# Redesigning a minibinder against a DUF695 domain-containing protein

Our target was the DUF695 domain-containing protein from Niastella yeongjuensis.

Target sequence: MAYLILTSNHSKTNNTKHYVGGQLLTDIRILAICKYEDAPGYYLFYCGADWNEFTDTYHDSIEDAIDQAEFEFANTHSDWIFTRK

Starting minibinder: QIVRFNARSGGEPFELVLIMLDLEEEDKRELVRQVERRALTSSLDEIVDIVVEFAAKHNASLSVYPDRGAWILRVRKIKENQ

The two are predicted to dock like this:
């Protein structure tokens, strides 16, 4: 598992738009990458400050998930925190 | 479920990929029909507006992003809270 806490140094690019219930998300604060035993790929979760998940994308590798996050939020590539669980 | 469309916007051809997760089968078929009807005649922005309205009606999330020369429209039904 890996996570990243977005700061003012991580500029939004607006290359991807996320909607929940027809409303554009504007308050994504935490990104998380998770791998589950029953799925071959990696989930990139988009969370609020309380770790509540708003939505996700799905990727073939952890590198692809990290690249997608950089595509959406600049300067994130080197700021991931990898956890052992 | 993944459905791919050949689409045109402003005369530029592109591939549009609709990813549908946790939707009822009837709802997936309806979304495919709505997008397919517009894929060759509407702009990407117009197709996105249709899918945003669909997502609002069905309490779903939508993510719109480019990937490897295609535009991805990823729709997931939001689970009702418990």

Every structure and binding outcome you will meet here was computed, and none was measured.

## A55N, V64E and R74Y

We begin with A55N, V64E and R74Y, a variant predicted to bind far less strongly than the starting design. No reliable pose emerged, so consider the old contacts. The binder's Ala55 had grazed target Gly21, Val64 had paired backbones with target Lys17, and Arg74 had held target Asp56 by a salt bridge and a hydrogen bond to its backbone. Tyrosine cannot form that salt bridge, though any of the changes could have contributed.

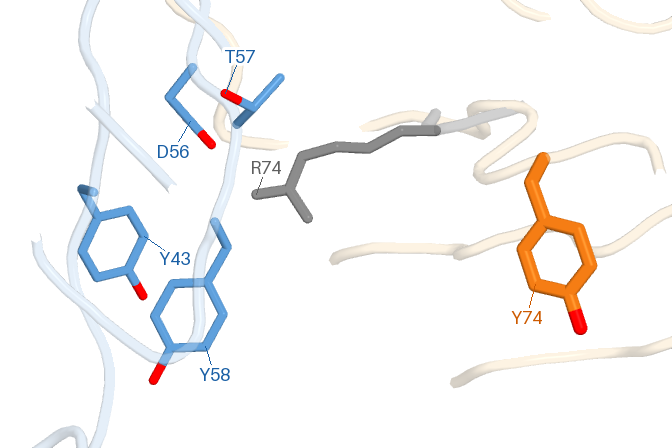
R74Y laid onto the earlier pose near target Asp56, Thr57 and Tyr58, with the old side chain gray, the new one orange and target residues blue. Each close-up shows one of several predicted models, with close polar atoms joined by dashes; some don't hold up in repeat predictions, and the text doesn't count them.

## V52N and L62F

With V52N and L62F, modelled binding was about on par with the starting design, which we kept. Binder Asn52 still lay against target Tyr19 and Gly22 and added a hydrogen bond to the Gly22 backbone. Binder Phe62 preserved leucine's backbone pairing and packing with Tyr19. Meanwhile, binder Ile78 lost its packing on target Val20, so perhaps gain and loss cancelled.

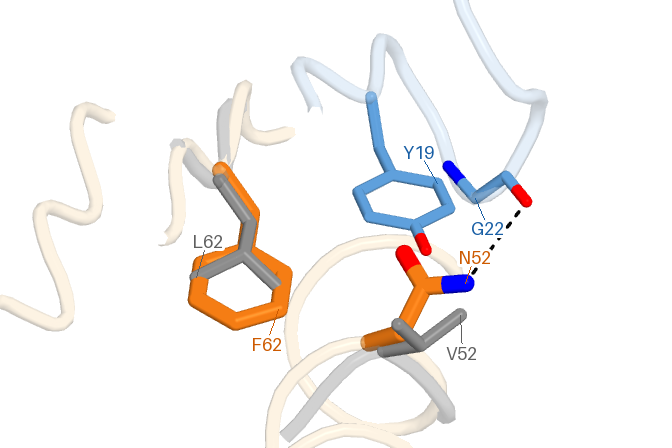
L62F and V52N beside target Tyr19 and Gly22.

## V64L, P66L and R74K

The verdict on V64L, P66L and R74K was a large predicted setback. The binder could not be placed with confidence. Previously, its Val64 had paired with target Lys17, Pro66 had rested on target Phe71, and Arg74 had gripped target Asp56. Lysine keeps arginine's charge but lacks its broad hydrogen-bonding head, which is one possible explanation.

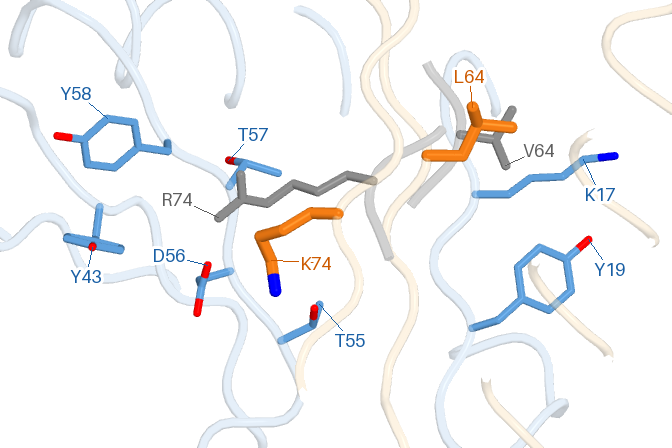
R74K and V64L with target Lys17, Tyr19, Asp56 and Thr57.

## R74P

When R74P was assessed alone, predicted binding was far weaker than for the starting design. Again there was no trustworthy pose. Proline removed the charged partner of target Asp56 and, lacking a backbone NH, may also have disturbed the binder's fourth strand.

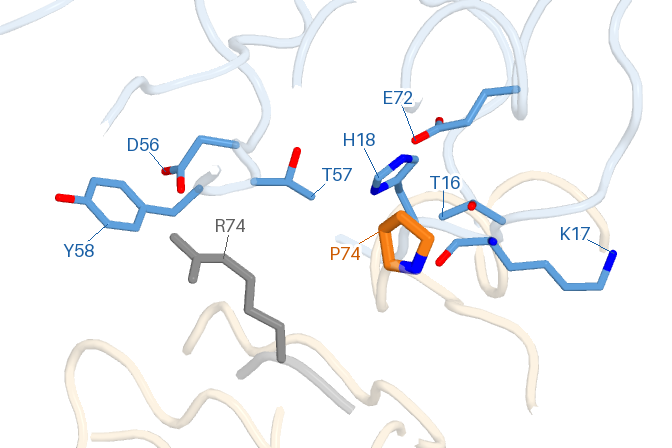
R74P laid onto the earlier pose near target His18, Asp56, Thr57 and Tyr58.

## N59R, P66Q and R68K

Next came N59R, P66Q and R68K, modelled as a far tighter binder, and all three were carried forward. Binder position 59 made no steady contact before or after. Binder Gln66 gave up proline's packing on target Phe71 and only brushed target Gln68. The binder's Lys68, however, formed a salt bridge with target Asp60, where arginine had found no stable partner.

Nearby, binder Tyr65 left target Thr16 and gained a hydrogen bond to the backbone of target Tyr58. The end of the third strand and its loop may have settled into a better fit, but we cannot credit any single change.

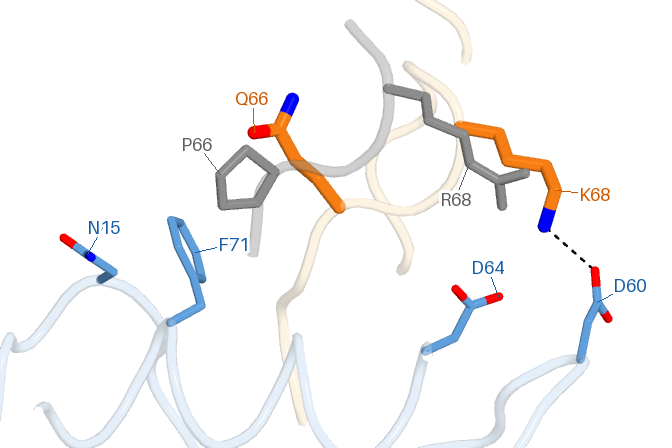
P66Q and R68K with target Asn15, Asp60, Asp64 and Phe71.

## A55S, S63M and R74K

A55S, S63M and R74K amounted to a large predicted setback against the best design so far. Binder Ser55, like alanine, scarcely reached the target. Binder Met63 packed against target His18 and Thr57 but lost serine's hydrogen bonds to His18 and Thr55, and binder Lys74 let go of target Asp56. The binder's Ser61 and Tyr65 lost hydrogen bonds too, suggesting that new packing could not replace this polar network.

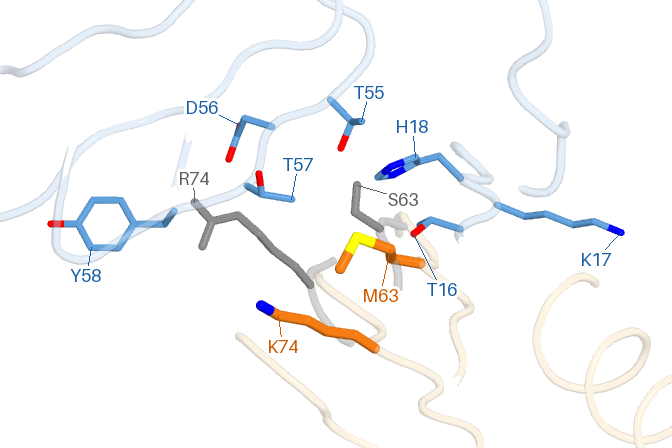
S63M and R74K with target His18, Thr55, Asp56 and Thr57.

## A56N

The A56N variant was predicted to bind less strongly than the best design so far. On the binder's second helix, Ala56 had just skimmed target Gly21 and Gly22, whereas asparagine pressed against Gly21. More contact did not help, perhaps because a larger polar group was partly buried without gaining a hydrogen bond.

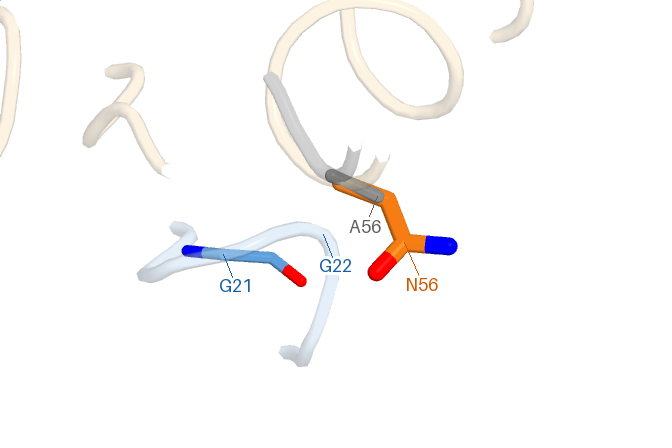
A56N beside target Gly21 and Gly22.

## I78L

I78L gave a binder computed to be tighter than the best design so far, and it was kept. Both side chains at this binder loop position packed against target Val20, so the contacts alone do not explain the gain. Leucine branches farther from the backbone and may have fitted that hydrophobic spot more comfortably.

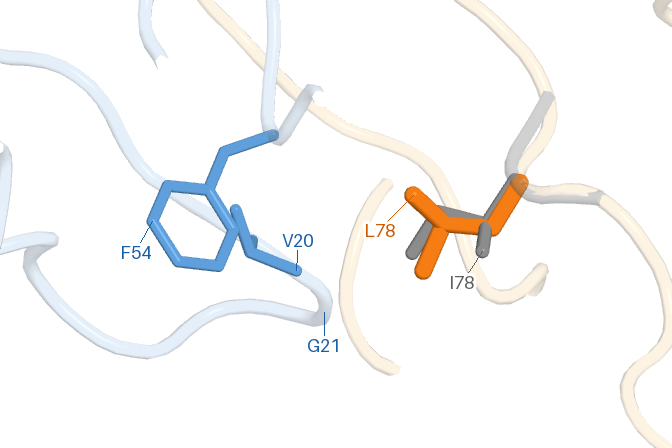
I78L with target Val20, Gly21 and Phe54.

## R37E, S61A and D67V

For R37E, S61A and D67V, the prediction was a large step backward. Binder position 37 had no steady contact either way, and D67V removed a negative charge near target Asp60. Binder Ala61 could not make serine's hydrogen bond to target Thr55. The binder's Ser63 also lost Thr55, while its Tyr65 lost target Tyr58 and His59. This loosening along the third strand may have outweighed any relief of repulsion.

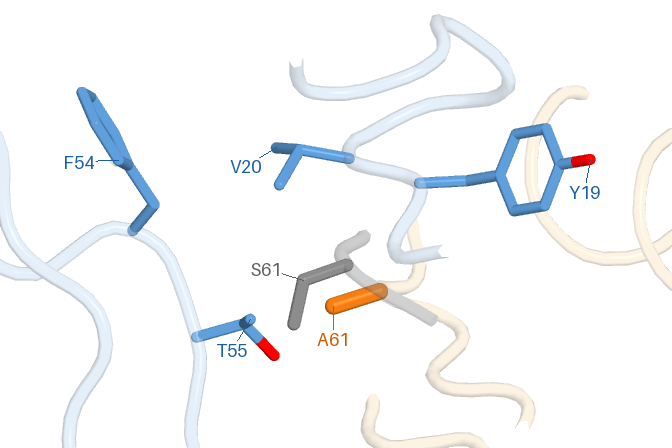
S61A with target Tyr19, Val20, Phe54 and Thr55.

## N6R and S61A

Pairing N6R with S61A gave far weaker predicted binding than the best design so far. Binder position 6 stayed out of steady contact, while Ala61 traded the hydrogen bond with target Thr55 for packing on target Val20. Two poor variants now shared S61A, which points toward the serine hydroxyl, although neither isolated it.

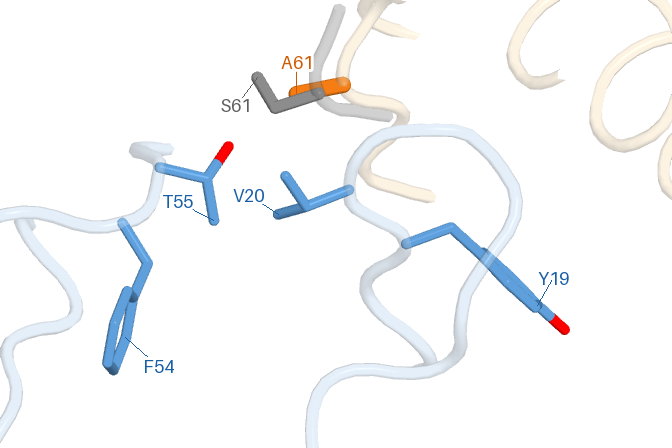
S61A near target Val20 and Thr55.

## E12K, K68R and L78I

With E12K, K68R and L78I, the binder was modelled as far looser than the best design so far. Its position 12 had no lasting contact. Its Arg68 kept a salt bridge with target Asp60 but lacked the one that lysine had by then formed with target Asp64, and its Ile78 only grazed target Val20 and Gly21. Binder Tyr65 again lost target Tyr58 and His59. Either reversion, or both, could have mattered.

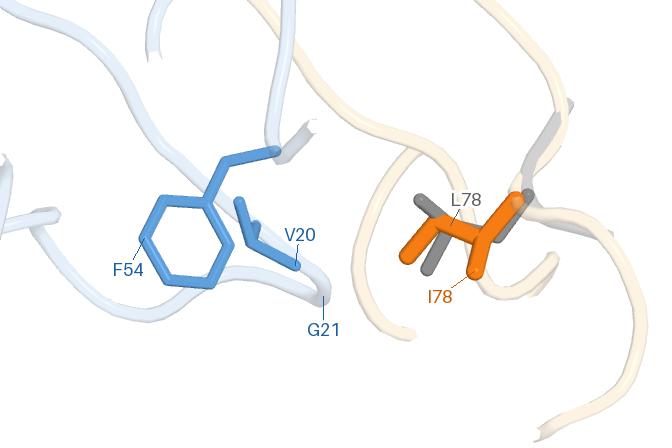
L78I with target Val20, Gly21 and Phe54.

## R74G

R74G on its own was a large predicted setback. Glycine lost the salt bridge, hydrogen bond and packing with target Asp56. Binder Ser63 picked up a hydrogen bond to that residue's backbone, apparently too little to compensate, and binder Asp67 came near the like charge of target Asp64.

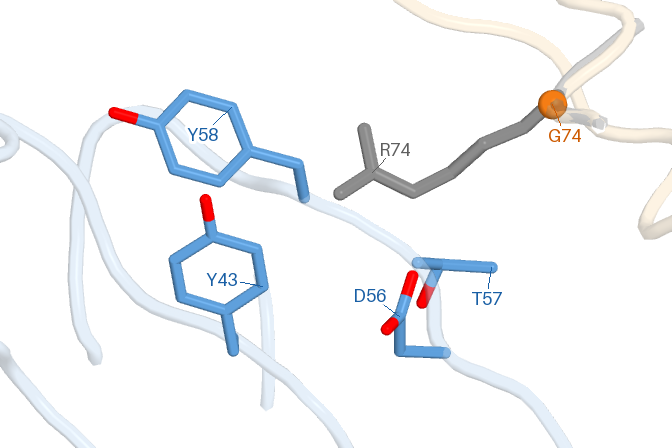
R74G with target Tyr43, Asp56, Thr57 and Tyr58.

## V52R and A56T

The variant with V52R and A56T was expected to bind far less strongly than the best design so far. It yielded no dependable pose. Binder Val52 had sat against target Tyr19 and Gly22, with Ala56 close to target Gly21 and Gly22. A long, charged arginine and a branched threonine may have crowded the helix away from that loop.

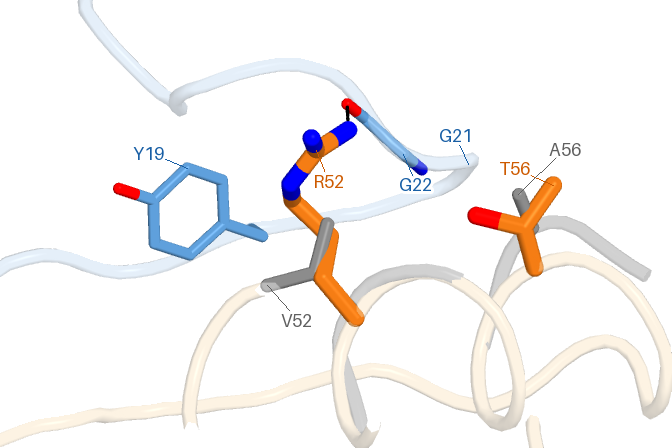
V52R and A56T beside target Tyr19, Gly21 and Gly22.

## L40G and D67V

L40G with D67V was modelled as tighter than the best design so far, and both were carried forward. Neither new residue steadily touched the target. Binder Asp67 had been near target Asp60, so removing that repulsion is a plausible reason, though the loop change at binder position 40 may have helped. D67V now looked a less likely culprit for its earlier poor showing alongside S61A.

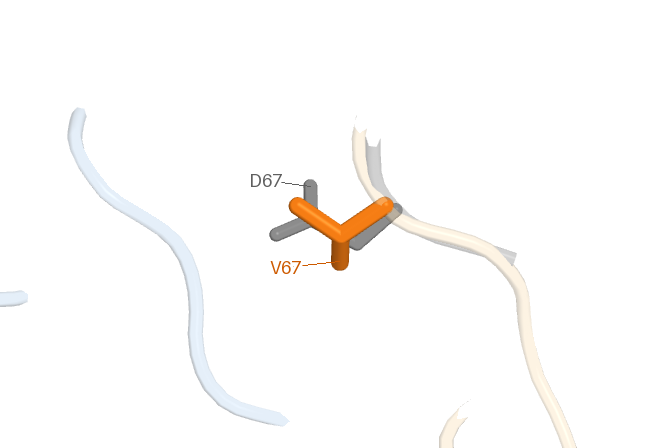
D67V, with no target residue close enough to be drawn.

## A56L and L78I

A56L and L78I added up to a large predicted loss. No confident placement was found. Leucine at binder position 56 may have been too bulky beside target Gly21 and Gly22, while L78I undid a favorable change against target Val20.

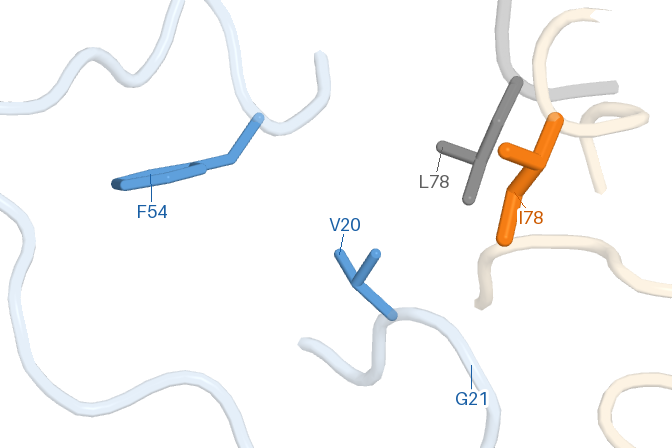
L78I near target Val20, Gly21 and Phe54.

## R76K

Assessed alone, R76K was predicted to bind far less strongly than the best design so far. Binder Arg76 had formed a salt bridge with target Asp56, and with lysine there was no reliable pose. Notice that the charge was unchanged, so arginine's reach or geometry probably mattered.

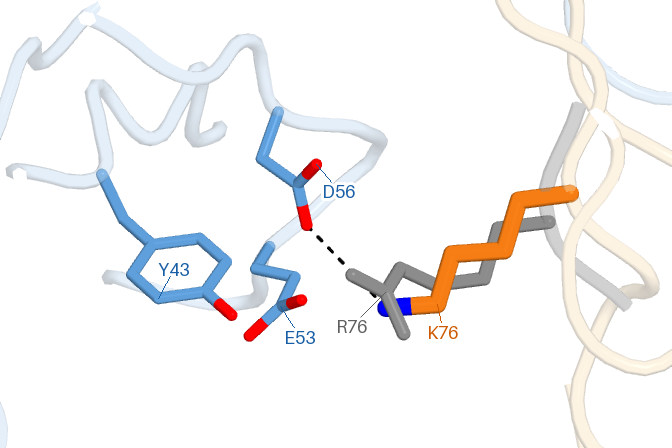
R76K with target Tyr43, Glu53 and Asp56.

## P13G, A55L and K57R

P13G, A55L and K57R gave a binder computed to be looser than the best design so far. Its positions 13 and 57 remained without steady contacts. Its Leu55 packed against target Tyr19 and Gly21, and its Ser63 gained a hydrogen bond to the backbone of target Asp56. Those gains do not explain the decline; crowding by leucine or flexibility from glycine might.

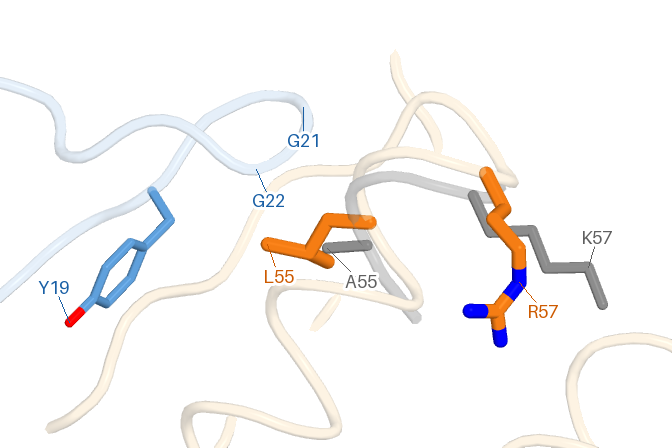
A55L and K57R with target Tyr19, Gly21 and Gly22.

## What this target wants from a binder

The best design overall came from the L40G and D67V variant, which also carried N59R, P66Q, R68K and I78L. It had a confidently modelled interface and far better predicted binding than the start.

Final sequence: QIVRFNARSGGEPFELVLIMLDLEEEDKRELVRQVERRAGTSSLDEIVDIVVEFAAKHRASLSVYQVKGAWILRVRKLKENQ

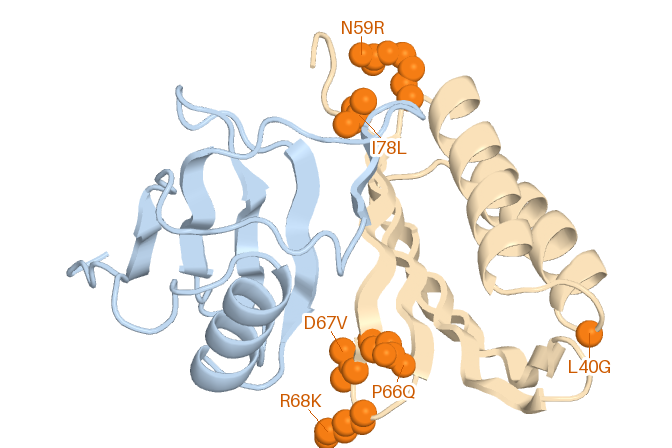
The whole final complex, with the target pale blue, the binder pale orange and the side chains that differ from the start as orange spheres.

So what should you take away? The predictions favored a binder strand whose residues 60, 62 and 64 paired backbones with target Gly21, Tyr19 and Lys17. Along it, they favored small hydroxyl side chains, Ser61 and Ser63, for target Thr55 and His18, and the aromatic Tyr65 against target Thr57 to His59. They favored arginine at both binder positions 74 and 76, facing target Asp56.

Around that core, the preferred design placed Leu78 on target Val20, Val52 on target Tyr19 and Gly22, and small alanines at 55 and 56 by the target's glycine loop. Near target Asp60, it had a positive Lys68 and an uncharged residue 67. Asn52 and Phe62 were tolerated together in the binder. The predictions argued against replacing either arginine, even with lysine, giving up the serine hydroxyls, or adding bulk opposite the target's glycines.